How does a small protein grip a surface that mixes charges, exposed backbone and aromatic rings? The target here, a DUF427 domain-containing protein, poses that problem. Its acidic side chains and lysines need suitable partners to make up for the water they give up, while its tyrosines and tryptophan offer flat faces for packing.

The target sequence is: MSRLIRVTLNDTLIAESNQTKSIEGNYYFPPDSIVKEHYVSSDTISHCSWKGKANYYTICGEKDVAWYYSDPLEKAKDIKGYVAFYKGKVDIEETAATS

The starting design, an 83-residue minibinder, is: QQLSSAARRAARRARYRRLLRNRRVLQQAKQLYRQQARQNGLDIPPDSISEADLVNFMEGYEEDPDTGRLTPIPGEPPPPVPQ

Predicted complex (target, then binder):
Amino acid sequence: MSRLIRVTLNDTLIAESNQTKSIEGNYYFPPDSIVKEHYVSSDTISHCSWKGKANYYTICGEKDVAWYYSDPLEKAKDIKGYVAFYKGKVDIEETAATS
Amino acid sequence: QQLSSAARRAARRARYRRLLRNRRVLQQAKQLYRQQARQNGLDIPPDSISEADLVNFMEGYEEDPDTGRLTPIPGEPPPPVPQ
């Protein structure tokens, strides 16, 4: 994938990748593309019927800004460990494909 | 000329606060918040829900400007409420 996607939270870069996966209108970022120093694991969980149990990150002191599936169900195995962000809490920018 | 990420989020949160001044929107937001909390096993009184909590919750919803109806943003889990 050639399109670069950047995520900022209150002007801090928190993720950047040209290898995201798009599922249900959300960009899922590879685990090696997040700026780990800003992330803290949260005890919050949620459940998706076809992706499985979502775990959450607190980022830059903002609680539960992002989710990921550490052990997804079969149909979602391709995004194991990938991180997605609430569009209302972060700023997501797409750069035009580099030519 | 482009707004910063912080400025864009502040503008969205200010818009949500203005929407909550509409009684119908306010009651809908509280109802959704309480419904999610009930799924976590908590029965939260509507008068105990702060405006700040509602604004944080509404960041996971879209508001139809014509009807005031709040709908979940597709593909996102609902924003967490107290557990």
């Amino acid at each position: 994938m050639s399109r670069l996607i950047r995520v900022t939270l209150n002007d801090t870069l928190i993720a950047e990748s040209n290898q995201t996966k798009s599922i249900e209108g959300n960009y899922y970022f590879p685990p090696d593309s997040i700026v780990k120093e800003h992330y803290v694991s949260s005890d919050t969980i949620s459940h998706c019927s076809w992706k499985g149990k979502a775990n959450y990150y607190t980022i830059c002191g903002e609680k539960d800004v992002a989710w990921y599936y550490s052990d997804p169900l079969e149909k979602a195995k391709d995004i194991k460990g990938y991180v997605a962000f609430y569009k209302g809490k972060v700023d997501i920018e797409e750069t035009a494909a580099t030519s | 000329q482009q707004l910063s990420s912080a400025a864009r989020r502040a503008a969205r949160r200010a818009r949500y606060r203005r929407l909550l001044r509409n009684r119908r929107v306010l009651q809908q937001a509280k109802q959704l918040y309480r419904q999610q909390a009930r799924q976590n096993g908590l029965d939260i009184p509507p008068d105990s829900i702060s405006e700040a909590d509602l604004v944080n919750f509404m960041e996971g919803y879209e508001e139809d400007p014509d009807t005031g109806r709040l709908t979940p943003i597709p593909g996102e889990p609902p924003p967490p409420v107290p557990q």

Every structure and change in binding described here is a computational prediction, not an observation.

The binder's first helix lies against target residues that include N10, D11, E62 and D91. Its third helix meets the target's G88 and K89, and a proline-rich loop near its C-terminus runs across the target's W67 and Y86. Each round makes one or two replacements in the working design, the best so far, and is judged against it.

Is S4Y predicted to be a help, a hindrance, or neither for binding? A hindrance. Binder S4 sits in the loop just before the first helix and only grazes the target's D11. With tyrosine there, the model cannot place the binder reliably. The ring may be too bulky, but so faint an original contact explains little.

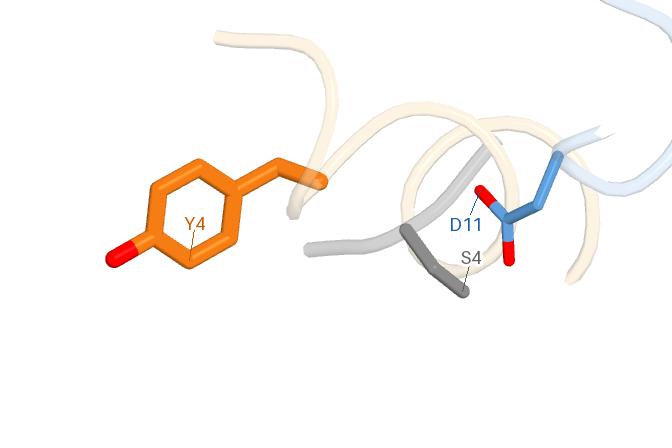
S4Y beside target D11, with the old side chain in gray, the new one in orange and the target in blue. Dashes in these pictures mark polar contacts in a single prediction; only those that persist from model to model count as bonds in the text.

Does the variant with R12F and E59D lose predicted affinity? Yes, it does. R12, on the first helix, hydrogen-bonds to the backbone of the target's G88 and V90. E59, on the third, rests against target G88 and K89 and forms a salt bridge with that lysine. The variant's position is uncertain. Phenylalanine cannot donate hydrogen bonds and aspartate has a shorter reach, so either could be responsible.

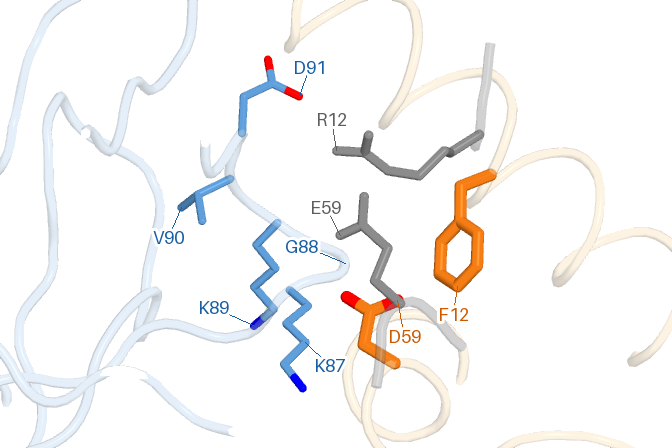
R12F and E59D, with target K87, G88, K89, V90 and D91.

Is P77W expected to improve binding, or is it a liability? It is a liability in the prediction. P77, in the proline-rich loop, lies against the target's W67 and Y86, and its backbone hydrogen-bonds to Y86. No dependable complex emerges with tryptophan. Proline probably suits this spot because its compact ring fits against the aromatics while stiffening the loop.

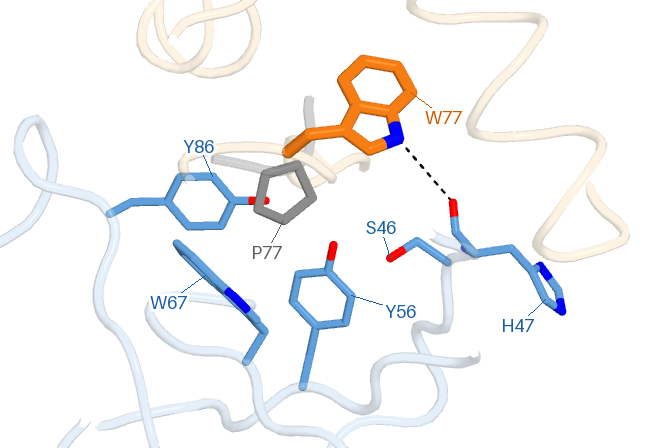
P77W among target S46, H47, Y56, W67 and Y86.

Is the binder predicted to bind better with E76Y? No, worse. Binder E76 also leans on the target's W67 and Y86, and it hydrogen-bonds to the backbone of target K87. The tyrosine variant finds no clear placement. A rigid ring presumably cannot reproduce glutamate's pairing of a slim stem for packing with a hydrogen-bond acceptor at the tip.

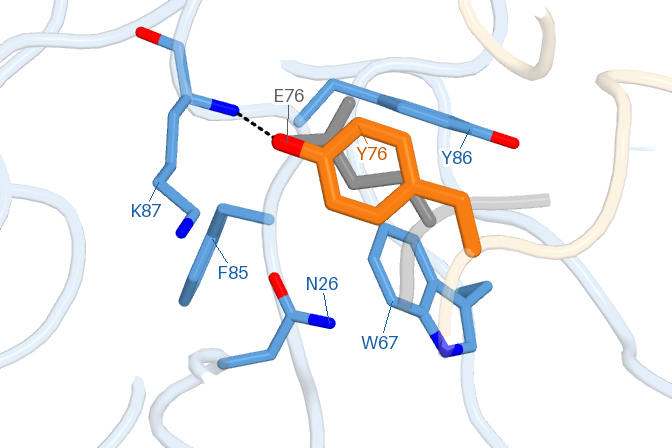
E76Y with target N26, W67, F85, Y86 and K87.

Imagine a binder that differs from the working design only by R9K and R12L. How would its predicted affinity compare? It would be lower. R9, on the first helix, forms a salt bridge with the target's E62, and R12 holds the target's backbone. The new arrangement is unresolved. Lysine keeps the charge but has fewer hydrogen-bond donors, and leucine's side chain has none; their effects cannot be separated here.

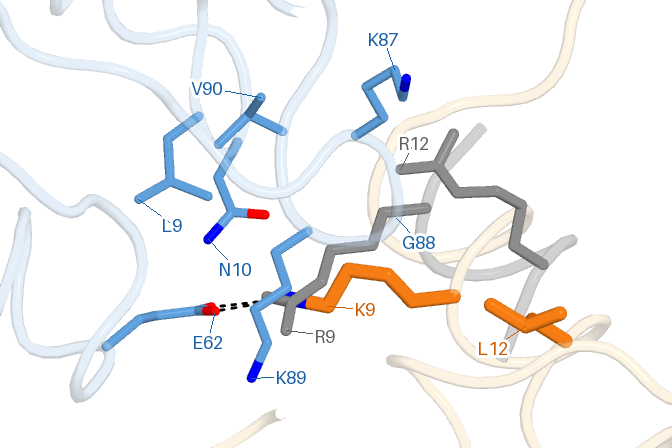
R9K and R12L near target N10, E62, G88, K89 and V90.

What is your verdict on A6P with E76R: help, hindrance, or neither? A hindrance, by prediction. A6, in the first helix, touches the target's N10, while E76 accepts the hydrogen bond from target K87. The variant has no trustworthy binding geometry. Proline could distort the helix, and arginine would exchange an acceptor for a positive charge beside a lysine.

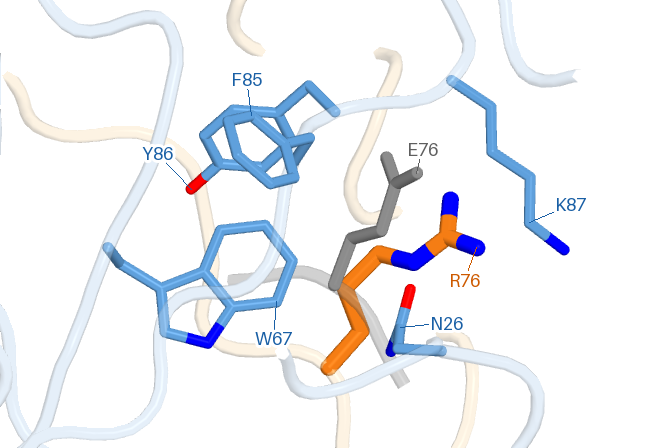
E76R with target N26, W67, F85, Y86 and K87.

Does the variant with A6R and P79L lose predicted affinity? No, it gains affinity. Where alanine simply touched the target's N10, R6 keeps that packing, hydrogen-bonds to the N10 backbone, and engages target D11 through a salt bridge and a backbone hydrogen bond. In the loop, P79 only brushed target Y86, whereas L79 nestles against Y86 and K89.

Elsewhere, binder E76 gains a salt bridge with target K87, and binder N56 loses its backbone hydrogen bond to target K89. Matching charge and added nonpolar contact are both plausible causes, so neither replacement takes sole credit. Both enter the working design.

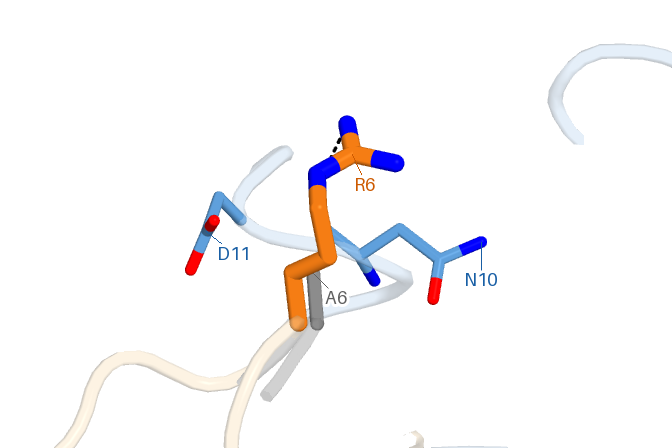
A6R beside target N10 and D11.

Do R8D and P77I together improve predicted binding, or are they a liability? They are a large liability. R8, on the first helix, forms a salt bridge with the target's D91, so aspartate would set acid against acid. Isoleucine gives up the proline ring that lay on target W67 and Y86. Either could explain why the model no longer settles on a complex.

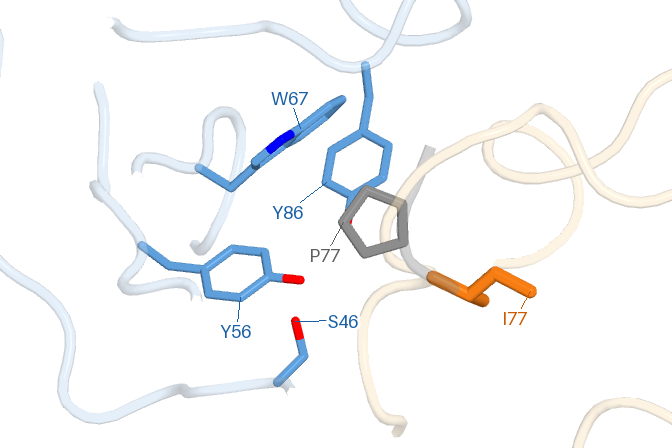
P77I laid onto the earlier design's pose, with target S46, Y56, W67 and Y86.

Is predicted binding better with R12D and E76N? No, far worse. In the working design, R12 hydrogen-bonds to the backbone of target G88, and E76 holds target K87 by both backbone and charge. The variant cannot be positioned with confidence. Aspartate is a poor partner for a backbone carbonyl, and the shorter, neutral asparagine cannot form a salt bridge, so both may contribute.

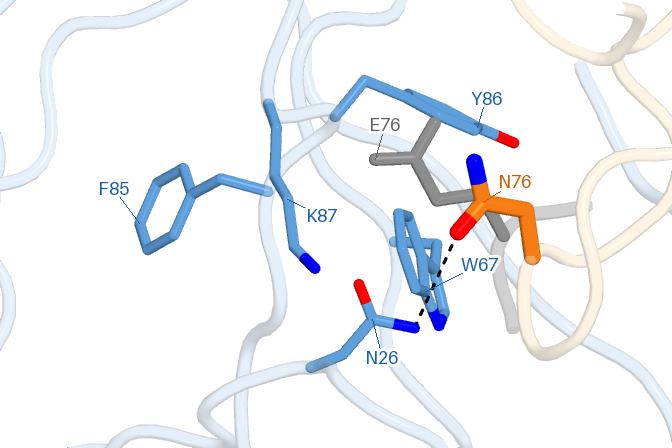
E76N with target N26, W67, F85, Y86 and K87.

Suppose the working design carries R9T and R12F. How does its computed affinity compare? It is much lower. Besides pairing with target E62, R9 now lies along target K89 and hydrogen-bonds to its backbone, despite their like charges. Threonine is too short and phenylalanine too nonpolar to stand in for these arginines, which may be why no reliable complex appears.

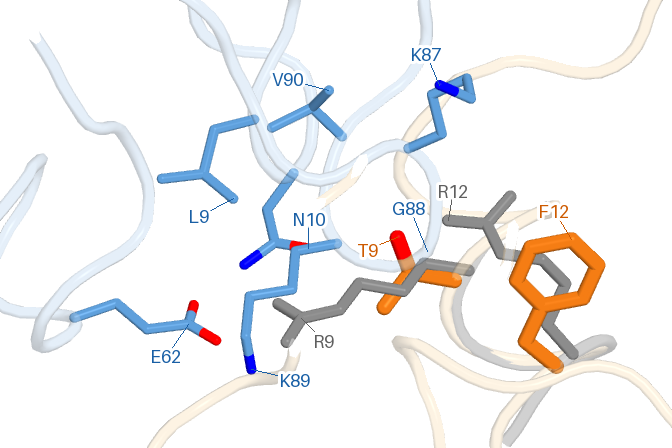
R9T and R12F laid onto the earlier design's pose, near target N10, E62, G88, K89 and V90.

Would you expect P46A to help, hinder, or do neither? It hinders predicted binding. Binder P46 lies in a loop with no lasting target contact, yet the alanine variant's placement becomes doubtful. Contacts do not explain this; perhaps proline helps hold the binder's own shape.

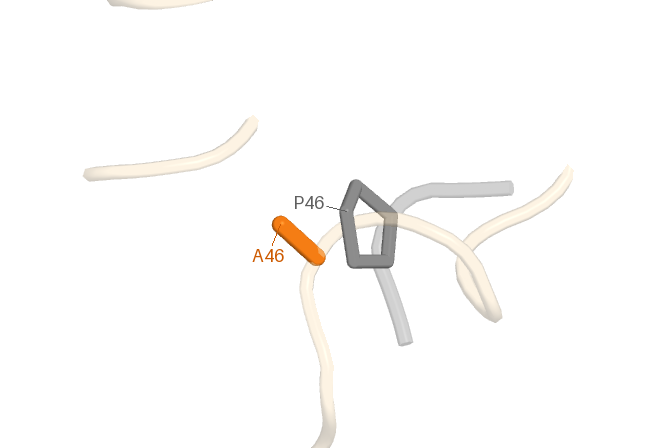
P46A, with no target residue close enough to draw.

Does the Q2L variant lose affinity in the model? No, predicted affinity is about the same. Neither glutamine nor leucine makes a steady target contact from this flexible-looking end of the binder, which fits the neutral result. The working design keeps Q2.

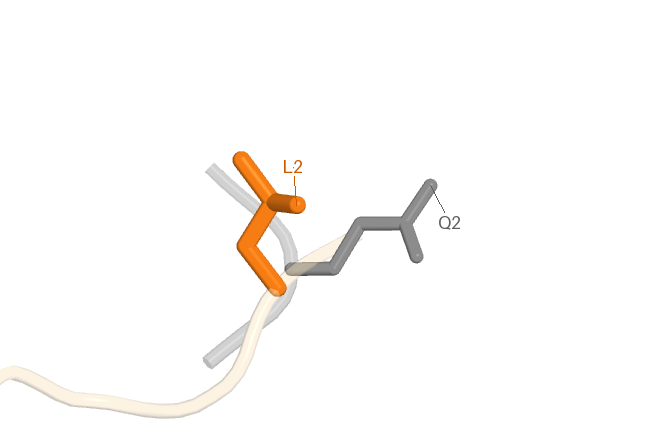
Q2L, with no target residue near enough to show.

Are N56A and G75A together an improvement or a liability? A severe liability for predicted binding. N56, on the third helix, now only skims target K89, while the backbone of loop residue G75 hydrogen-bonds to target N26. How the variant sits is unclear. Glycine may allow a bend that alanine resists, though the N56 replacement could matter too.

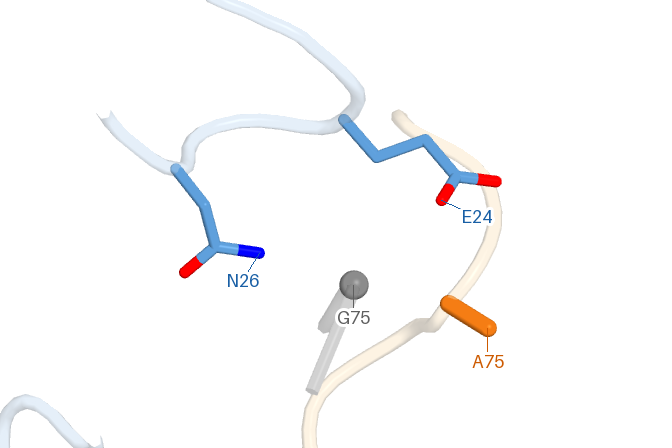
G75A laid onto the earlier design's pose, with target E24 and N26.

Does the binder bind better in the model with R12I? No, worse. This round isolates position 12, and without arginine's hydrogen bond to the target's G88 backbone, the model again finds no firm arrangement. Phenylalanine, leucine, aspartate and isoleucine all lack a side-chain donor, suggesting that this position needs one with a long reach.

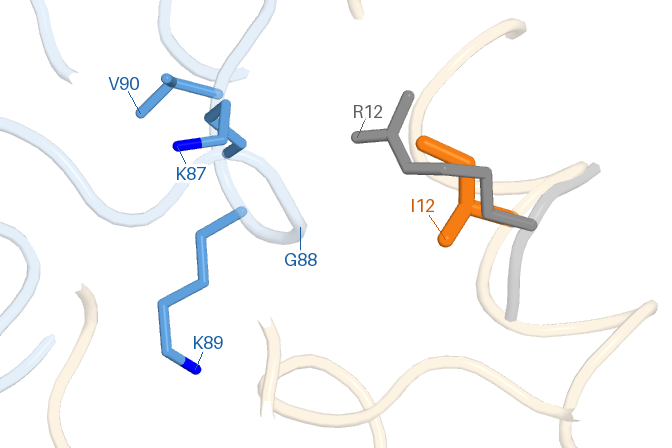
R12I laid onto the earlier design's pose, with target K87, G88, K89 and V90.

Picture the working design with only L42Q changed. How would its predicted affinity compare? It would be higher. Neither side chain at this binder loop position keeps contact with the target, and binder P78 even loses its backbone hydrogen bond to target Y86. The contacts leave the gain unexplained, although a polar residue might suit the binder's own surface better. L42Q is carried forward.

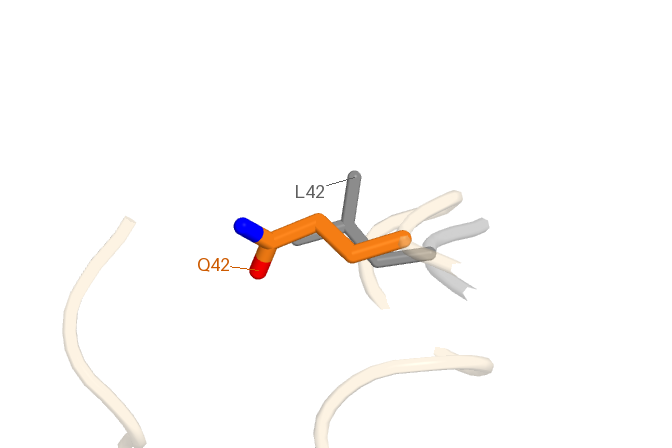
L42Q, with no target residue within drawing range.

What is your verdict on N40Q: help, hindrance, or neither? A large help to predicted binding. Position 40, in the binder's second helix, has no sustained target contact before or after. Farther away, binder P78 regains its backbone hydrogen bond to target Y86, while P77 stops packing against target Y56. Glutamine generally favors helices more than asparagine does, so the benefit may come through the fold. N40Q joins the working design.

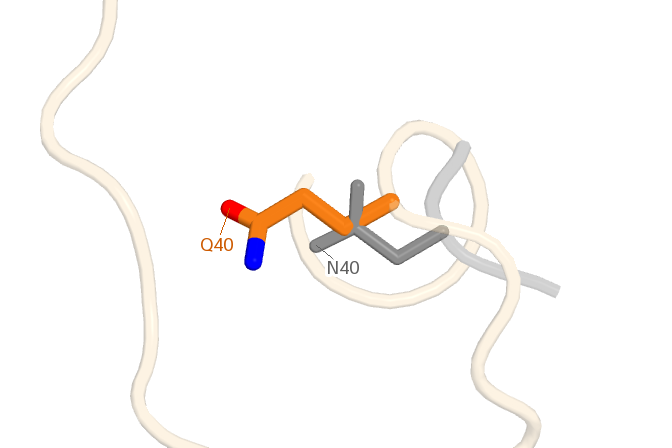
N40Q, with no target residue close enough to draw.

Does the variant with R9I and P74S lose predicted affinity? Yes, a great deal. Here R9 hydrogen-bonds to target N10, pairs with E62 and lies against K89, while loop residue P74 lightly touches target E24, N26 and K87. The variant has no convincing placement. Isoleucine cannot make arginine's polar contacts, and serine may loosen the loop, so the blame stays undivided.

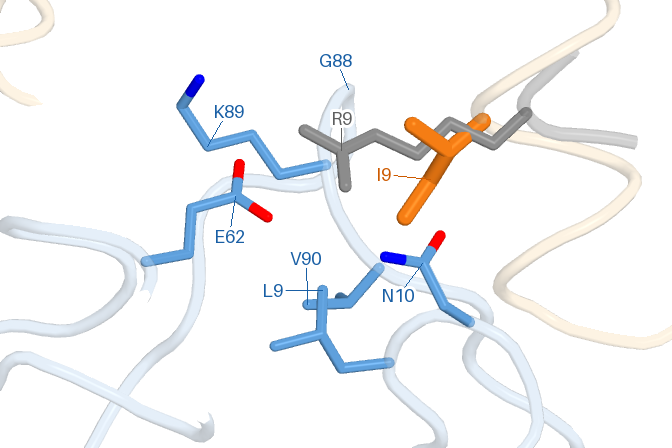
R9I laid onto the earlier design's pose, near target N10, E62, G88, K89 and V90.

Do K30Q and N56T improve predicted binding, or are they a liability? They are a liability. Position 30, in the binder's second helix, makes no regular target contact with either residue, and T56 only grazes target K89, as N56 did. These contacts offer no explanation; an effect on the binder's helices is possible.

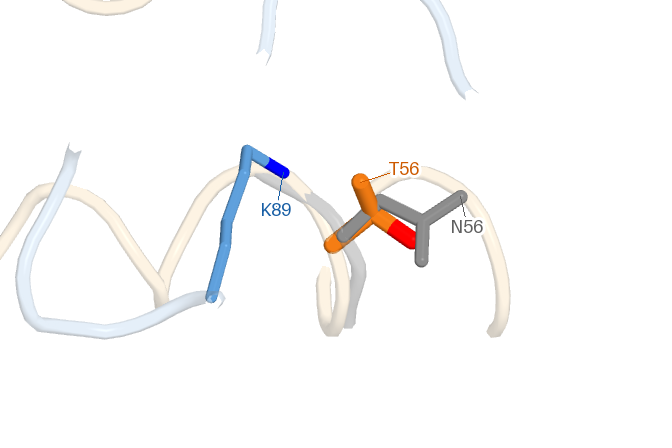
N56T beside target K89.

The best design overall carries A6R, N40Q, L42Q and P79L. It is predicted to bind far better than the start, with a confidently modelled interface.

Its sequence is: QQLSSRARRAARRARYRRLLRNRRVLQQAKQLYRQQARQQGQDIPPDSISEADLVNFMEGYEEDPDTGRLTPIPGEPPLPVPQ

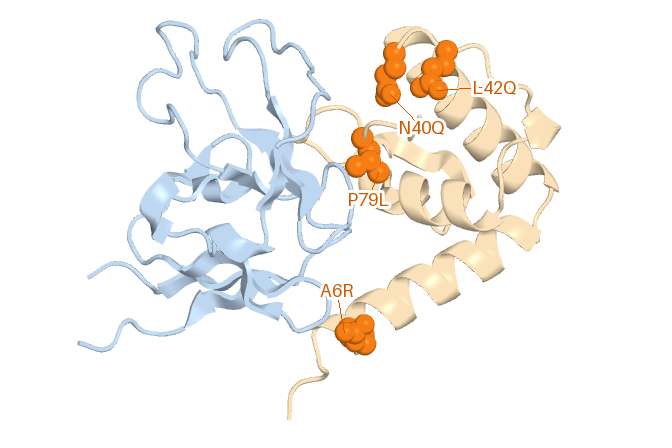
The whole final complex, with the target in pale blue, the binder in pale orange and the side chains that differ from the start as orange spheres.

So what does this target want? The predictions favor long, positive hydrogen-bond donors on the binder's first helix: R6 for target N10 and D11, R8 for D91, R9 for E62, and R12 for the G88 backbone. Of these, only R12 was tested alone. Small, polar S5 hydrogen-bonds to target T8 and D11. Facing the target's lysines, the favored designs keep glutamates, E59 for K89 and E76 for K87.

Around the target's W67 and Y86, the predictions favor a loop of compact and aliphatic residues. Binder P77 lies on both rings, L79 and P80 pack against Y86, and the backbones of G75 and P78 hydrogen-bond to target N26 and Y86. Away from the interface, they favor glutamine at binder positions 40 and 42 and proline at 46.

They argue against bulky aromatics at binder positions 4, 76 and 77, against nonpolar or acidic substitutes for the interface arginines, and against assuming that a residue is free to change because it does not touch the target.